Student: The target is a bacterial four-helix bundle protein, or possibly one domain of it: MYVKSFRNLEVYKRARELSGVIFQITSGFPKEETYSLTDQVRRSSRSVGAQIAEAWGKRRYEKHFISKLTDADGEQLETQHWIETVMDCSYISEEVAKDLLKQYATIGKMLNSMMNKSESFCNNVVNEASPTDY

The starting design is an 88-residue minibinder: SKPRRVEDMKRRLLEAARRLYEDGSPENVAAVNAVLAEIDADPEVTPGDALNIIMALSAQGWNGNMGILYTLGSLQKILNKAKKRAAQ

Structure prediction before any mutation:
């Protein structure tokens, strides 16, 4: 499938929207968490999209593309850890936590699929002059 | 009465959320946000009330929809606000 910009990747859209939800939810956390749980979960959730964007820019080099997608997968797993931690602290309900965890698990599946199809993404850059949204 | 008011807000939220789930138009987003604002402004909404609404929305099977997730996030903030109010 032809993708013009990293912004059009479904996994990127999900990661970006999820980081917005994390920001919204953590705004209600106790202030003593500002430089701990709030900071940690906001940072990791925002990094998922950033790592995906970086992977897109590295498509010329397949091993680098895969490496950055692996980094994005690491950040989504770390975000799942923080979500479970905030649930354990009762800062979010089990219902909200389960939905968030399911969404990050979906991102993980999408990242794995992209890594399995890495040749397809990298061949579009190397083998033909395709427009890229800079 | 308060119990009827909370049940009415819950029902209206679920209906607005259903329409949002089916169609992400700005009108449907605004309808959900209007009910959320009403719930948020009601000082008699308890933590139990807010959790009940979260549970009802979660039970609809609309997982995977970003509009629904934002709605759940807003309800979570309302729940946290209600918890702080009850602790005073």
């Amino acid at each position: 499938m032809y993708v013009k910009s990293f912004r059009n990747l479904e996994v990127y859209k999900r990661a970006r929207e999820l980081s917005g939800v994390i920001f919204q939810i953590t705004s209600g956390f106790p202030k003593e968490e500002t430089y701990s749980l709030t900071d940690q979960v906001r940072r990791s959730s925002r990094s998922v999209g950033a790592q995906i964007a970086e992977a897109w820019g590295k498509r010329r080099y397949e091993k680098h593309f895969i490496s950055k997608l692996t980094d994005a997968d690491g950040e989504q797993l770390e975000t799942q850890h923080w979500i479970e931690t905030v649930m354990d602290c009762s800062y979010i309900s089990e219902e909200v936590a389960k939905d968030l965890l399911k969404q990050y698990a979906t991102i993980g599946k999408m990242l794995n699929s992209m890594m399995n199809k890495s040749e397809s993404f990298c061949n579009n850059v190397v083998n033909e002059a395709s427009p890229t949204d800079y | 009465s308060k119990p009827r008011r909370v049940e009415d807000m819950k029902r209206r939220l679920l209906e607005a959320a259903r329409r949002l789930y089916e169609d992400g138009s700005p009108e449907n987003v605004a309808a959900v946000n209007a009910v959320l604002a009403e719930i948020d402004a009601d000082p008699e909404v308890t933590p139990g009330d807010a959790l009940n609404i979260i549970m009802a929305l979660s039970a609809q099977g609309w997982n995977g929809n970003m509009g629904i997730l934002y709605t759940l996030g807003s309800l979570q903030k309302i729940l946290n606000k209600a918890k702080k109010r009850a602790a005073q």

How does it sit on the target?

Tutor: Every structure and binding effect here is computed, not measured. The binder mainly uses helix 4. Its M66 rests against target E17, L18 and Q103, and its L69 against target V21, D99 and L100. Binder S74, Q76 and N80 hydrogen-bond to target Q24, S93 and the Y91 backbone, respectively. From helix 3, binder M55 and S58 meet target E95.

Student: Does the binder mutation G73A make it stick better?

Tutor: Yes, it improves predicted binding. In helix 4, G73 only grazes target Q24 and I25, whereas alanine settles against I25, although binder Q76 loses contact with target V96. The methyl group probably fills a small gap, and alanine also favors a helix more than glycine does. This becomes the working design.

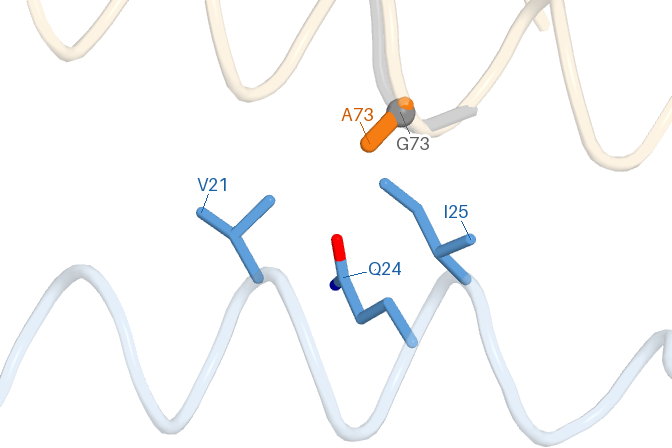
G73A is shown with the old residue in gray, the new one in orange and target V21, Q24 and I25 in blue. Only one of the repeated predictions is pictured each time, with dashes for its possible hydrogen bonds; the description keeps to bonds found in a majority of the models.

Student: Would M55K make the binder better?

Tutor: Probably, yes, and by a large predicted margin. In the working design, M55 on helix 3 hardly reaches target E95, while lysine lies against it. A positive charge plausibly suits this acidic neighbor, though no salt bridge is modelled. The working design takes on M55K.

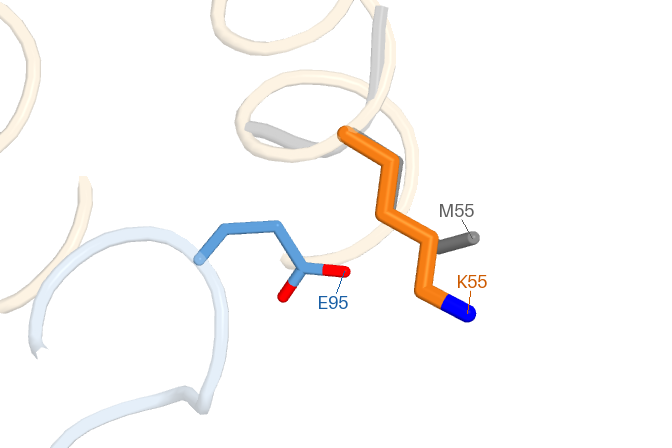
M55K is shown beside target E95.

Student: Do M66N and L72Y together give better affinity than the working design has?

Tutor: No, far poorer predicted affinity. On helix 4, N66 keeps methionine's contact with target E17 but loses L18. Y72 presses on target V96, which leucine only brushed. Binder G64 gains a backbone hydrogen bond to target D99, but binder K55 leaves target E95. Lost hydrophobic contact may matter, though neither mutation can be blamed alone. Both are dropped.

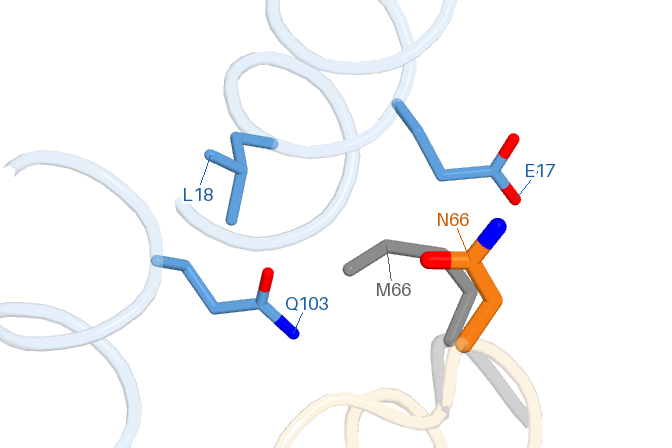
M66N is shown with target E17, L18 and Q103.

Student: Do L69K and N80H give the target a stronger partner?

Tutor: No, a much weaker one is predicted, with no reliable placement on the target. Before, binder L69 touched target V21, D99 and L100, and binder N80 bonded to the backbone of target Y91. Burying a charge among nonpolar side chains could be costly, but that is an inference, and the histidine may contribute. Neither is kept.

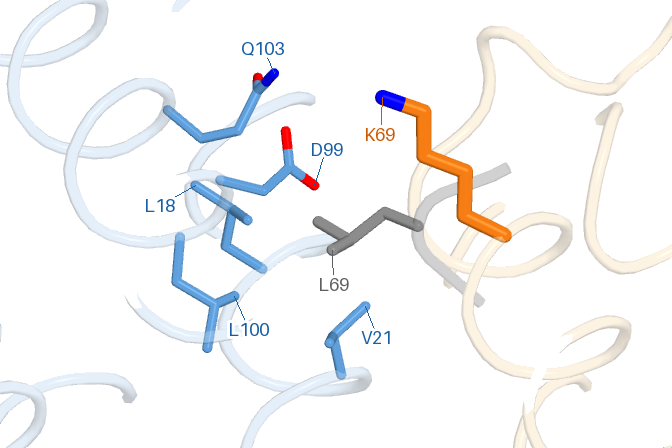
L69K is shown with target L18, V21, D99, L100 and Q103.

Student: Does L69F leave binding intact?

Tutor: No, it severely impairs predicted binding. Phenylalanine keeps leucine's contacts with target V21, D99 and L100 and adds L18 and Q103, so the contacts alone do not explain the drop. The broad, rigid ring may fit this site less well than leucine, since touching more is not the same as fitting. L69 stays.

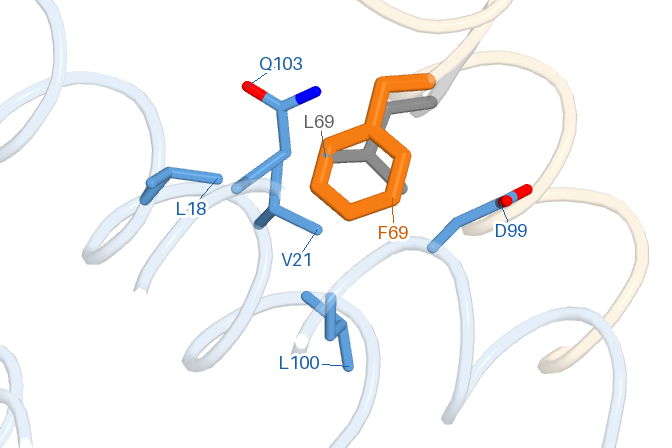
L69F is shown among target L18, V21, D99, L100 and Q103.

Student: Do K55V and L69H reduce binding?

Tutor: Yes, they reduce predicted binding sharply, and the pose is too uncertain to read new contacts. Valine removes the positive charge beside target E95, while histidine puts a polar ring where leucine met target V21 and L100. Either could hurt, and the working design takes neither.

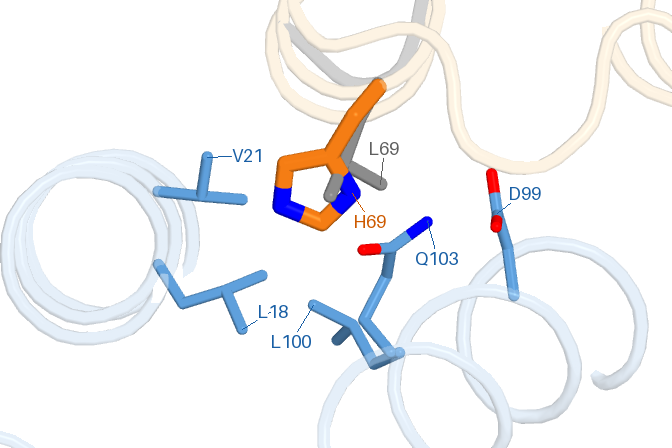
L69H, laid onto the earlier design's pose, is shown with target L18, V21, D99, L100 and Q103.

Student: Does A73E make the binder stick better?

Tutor: No, it makes predicted binding far worse, and no dependable pose emerges. Alanine sat against target I25. Glutamate is longer and charged, so it probably suits neither the space nor the nonpolar surface there. A73 remains.

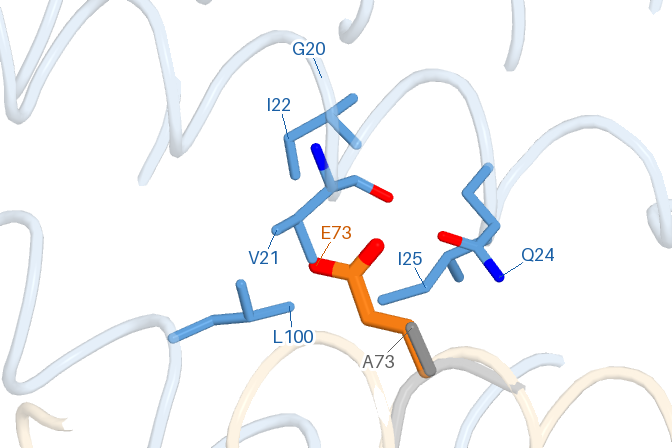
A73E, laid onto the earlier design's pose, is shown with target G20, V21, I22, Q24, I25 and L100.

Student: Would N63S with K77L make the binder better?

Tutor: Probably, yes; predicted binding improves. In the binder's loop, N63 only skimmed target D99 and K102, whereas serine hydrogen-bonds to K102. On helix 4, K77 touched target Q24 and bonded to S27. Leucine gives up that bond, keeps Q24 and adds the hydrophobic I25. Binder N80 also moves its hydrogen bond from the backbone of target Y91 to that of G28. The gain could come from either mutation, and both enter the working design.

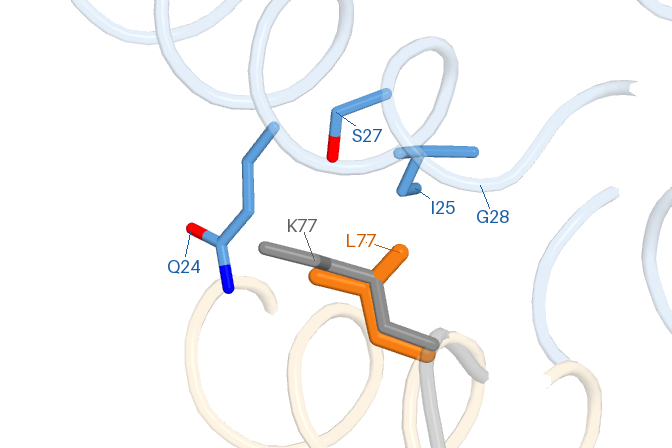
K77L is shown with target Q24, I25, S27 and G28.

Student: Do L69I and L72I give better affinity than this working design has?

Tutor: No, poorer predicted affinity. I69 keeps target V21 but trades D99 and L100 for Q103, and binder position 72 shifts from target D99 to V96. Elsewhere, binder S58 and S63 gain contacts, but S63 loses its bond to target K102, and binder I54 leaves target E95. Isoleucine branches nearer the backbone than leucine, which may change how the helix seats. Both leucines stay.

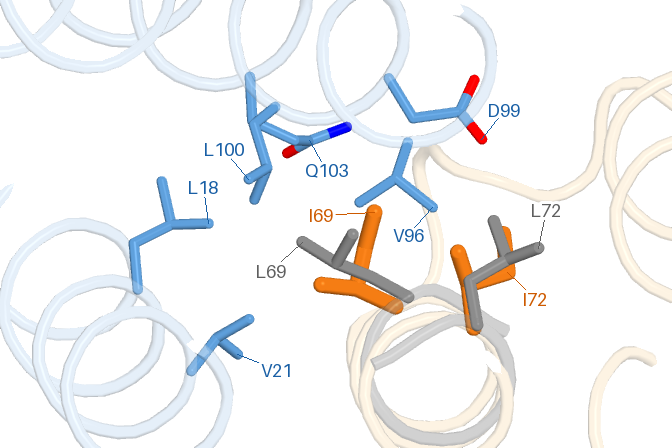
L69I and L72I are shown with target L18, V21, V96, D99, L100 and Q103.

Student: Does K83N give the target a stronger partner?

Tutor: No, a roughly equivalent one is predicted. K83, late in helix 4, scarcely meets target S90, and asparagine makes no lasting contact. This edge position seems to contribute little, and the working design retains K83.

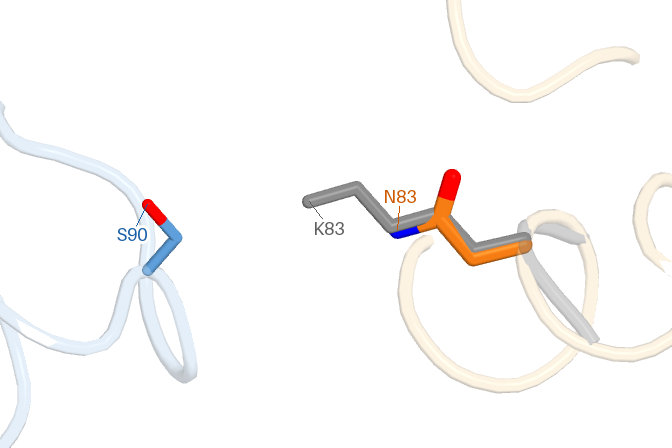
K83N is shown near target S90.

Student: Do I54E and L69V leave binding intact?

Tutor: No, they impair predicted binding. On helix 3, I54 leaned on target E95. Glutamate bonds to target S93 and touches V96, but brings its negative charge close to that of E95. The shorter V69 keeps target V21 and exchanges D99 and L100 for Q103. Binder S63 gains a backbone bond to target Q103, while binder N80 loses its bond to target G28. Repulsion and poorer filling are both plausible causes, and neither mutation is kept.

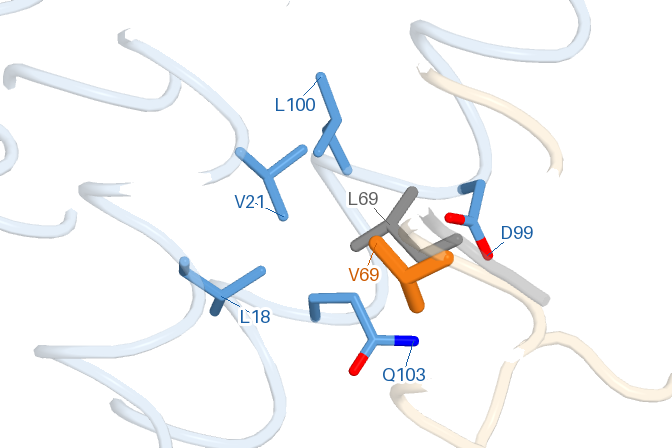
L69V is shown with target L18, V21, D99, L100 and Q103.

Student: Does A73W reduce binding?

Tutor: Yes, it greatly reduces predicted binding. Tryptophan touches target Q24 as well as I25, and binder G64 gains a backbone bond to target R14. However, binder K55 leaves target E95, and binder Y70 and S74 lose their hydrogen bonds to the target's E17 backbone and Q24. The bulky ring probably pushes the binder out of position, so alanine stays.

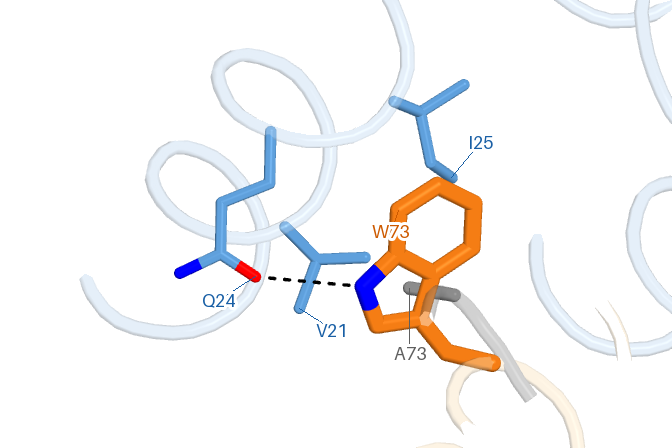
A73W is shown with target V21, Q24 and I25.

Student: Does N80G make the binder stick better?

Tutor: No, it makes predicted binding worse. Asparagine hydrogen-bonds to the backbone of target G28, whereas glycine has no side chain to reach it. Losing that bond, and perhaps loosening helix 4, would explain the decline. N80 is retained.

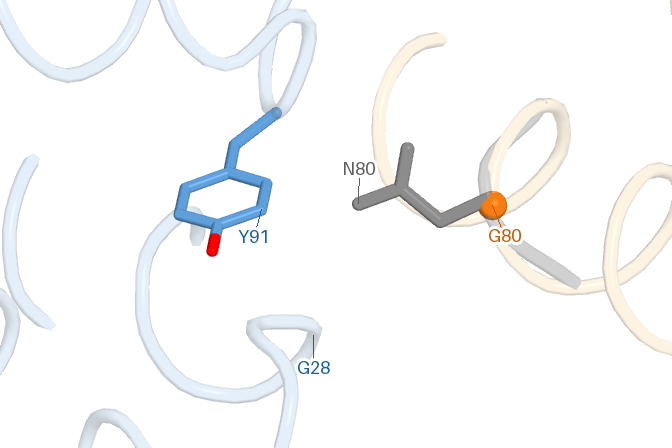
N80G is shown with target G28 and Y91.

Student: Would M66R with S74V make the binder better?

Tutor: Probably not; the prediction looks far worse. Arginine forms a salt bridge with target E17 but loses methionine's contact with L18. Valine cannot make serine's hydrogen bond to target Q24, and binder Y70 loses its bond to the target E17 backbone. The salt bridge apparently cannot offset these losses, though each mutation's share is unknown. Both are dropped.

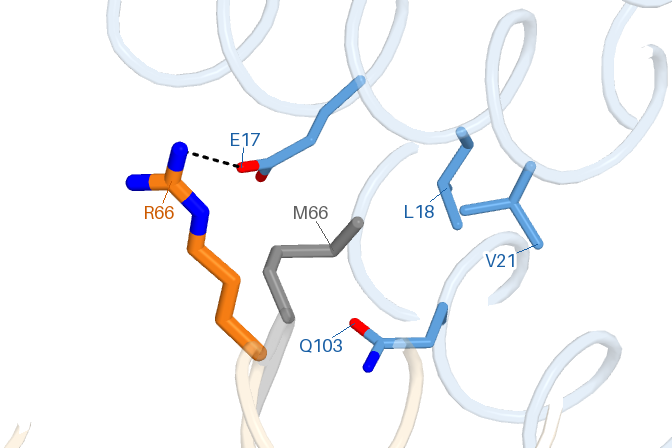
M66R is shown with target E17, L18, V21 and Q103.

Student: Do K55N and S58Y give better affinity than the working design has?

Tutor: No, poorer predicted affinity. On helix 3, Y58 keeps serine's contact with target E95 and adds K98. But N55 only brushes target E95, where lysine lay against it, and binder I54 loses that contact. Removing the positive charge may be the cost, although tyrosine's bulk could also matter. Neither is carried forward.

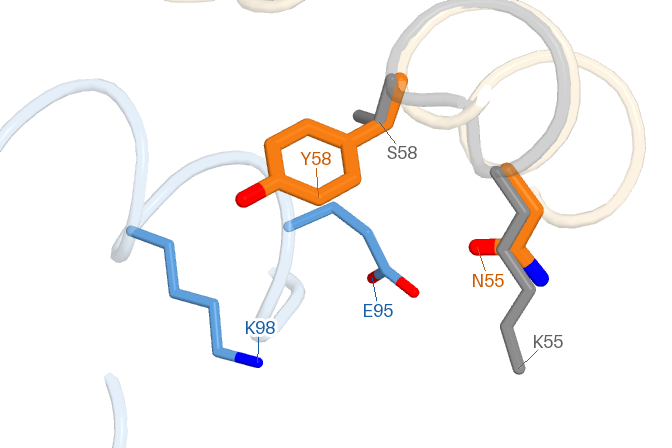
S58Y and K55N are shown with target E95 and K98.

Student: Does I54H give the target a stronger partner?

Tutor: No, a far weaker one is predicted. Histidine gives up isoleucine's contact with target E95 and only grazes S93 and V96. Binder K55, S63 and L72 also lose their respective contacts with target E95, K102 and D99. This suggests that I54 helps seat a wider stretch of the interface, and it stays.

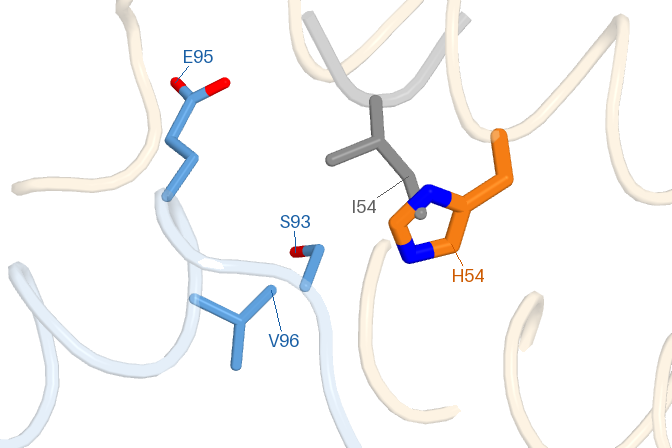
I54H is shown with target S93, E95 and V96.

Student: Does L77I leave binding intact?

Tutor: Yes, predicted binding is essentially untouched. Isoleucine keeps target Q24 but loses I25, and binder Y70, S74 and N80 lose their hydrogen bonds to the target. The contacts do not explain why this costs so little. The working design keeps L77.

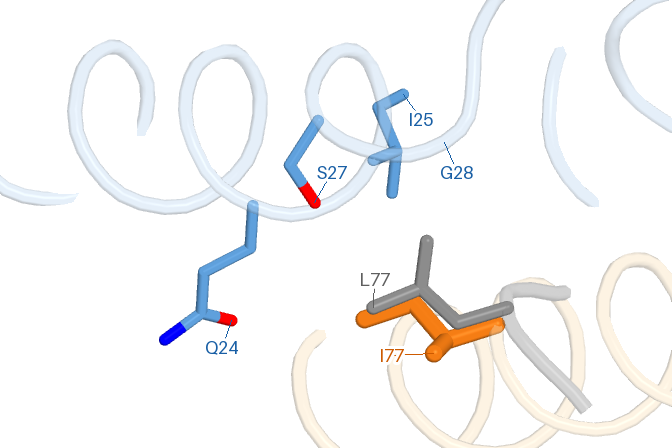
L77I is shown with target Q24, I25, S27 and G28.

Student: Which design ranks best overall?

Tutor: The one carrying G73A, M55K, N63S and K77L, which has a confidently modelled interface and far better predicted binding than the start: SKPRRVEDMKRRLLEAARRLYEDGSPENVAAVNAVLAEIDADPEVTPGDALNIIKALSAQGWSGNMGILYTLASLQLILNKAKKRAAQ

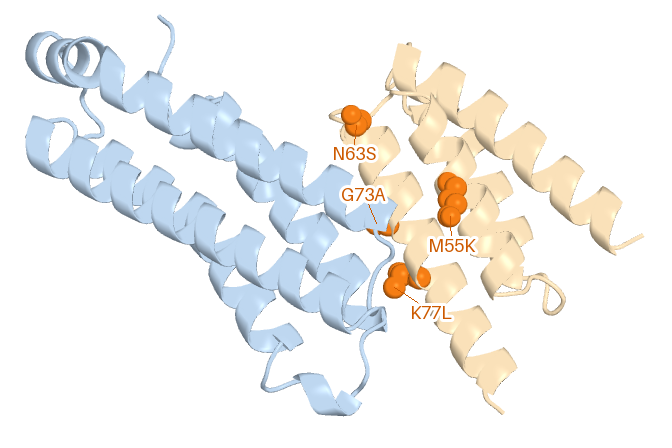
The final complex is shown with the target in pale blue, the binder in pale orange and side chains that differ from the start as orange spheres.

Student: What does this target want from a binder?

Tutor: The predictions favor a closely fitted nonpolar face on helix 4. That means leucine at 69 against target V21 and L100, and a small alanine at 73 against target I25. Binder M66 and L72 belong to that face, though their evidence comes from paired mutations, and position 77 accepts leucine or isoleucine.

Around it, they favor binder I54 and a positive K55 beside target E95, and binder N80 bonding to the target backbone. Binder S63, S74 and Q76 supply further hydrogen bonds whose separate worth is untested, while position 83 seems to matter little.

They disfavor bulk or negative charge at binder position 73, phenylalanine at 69, histidine at 54 and glycine at 80. Every design that replaces L69 ranks lower, and an added contact or salt bridge is no assurance of better predicted binding.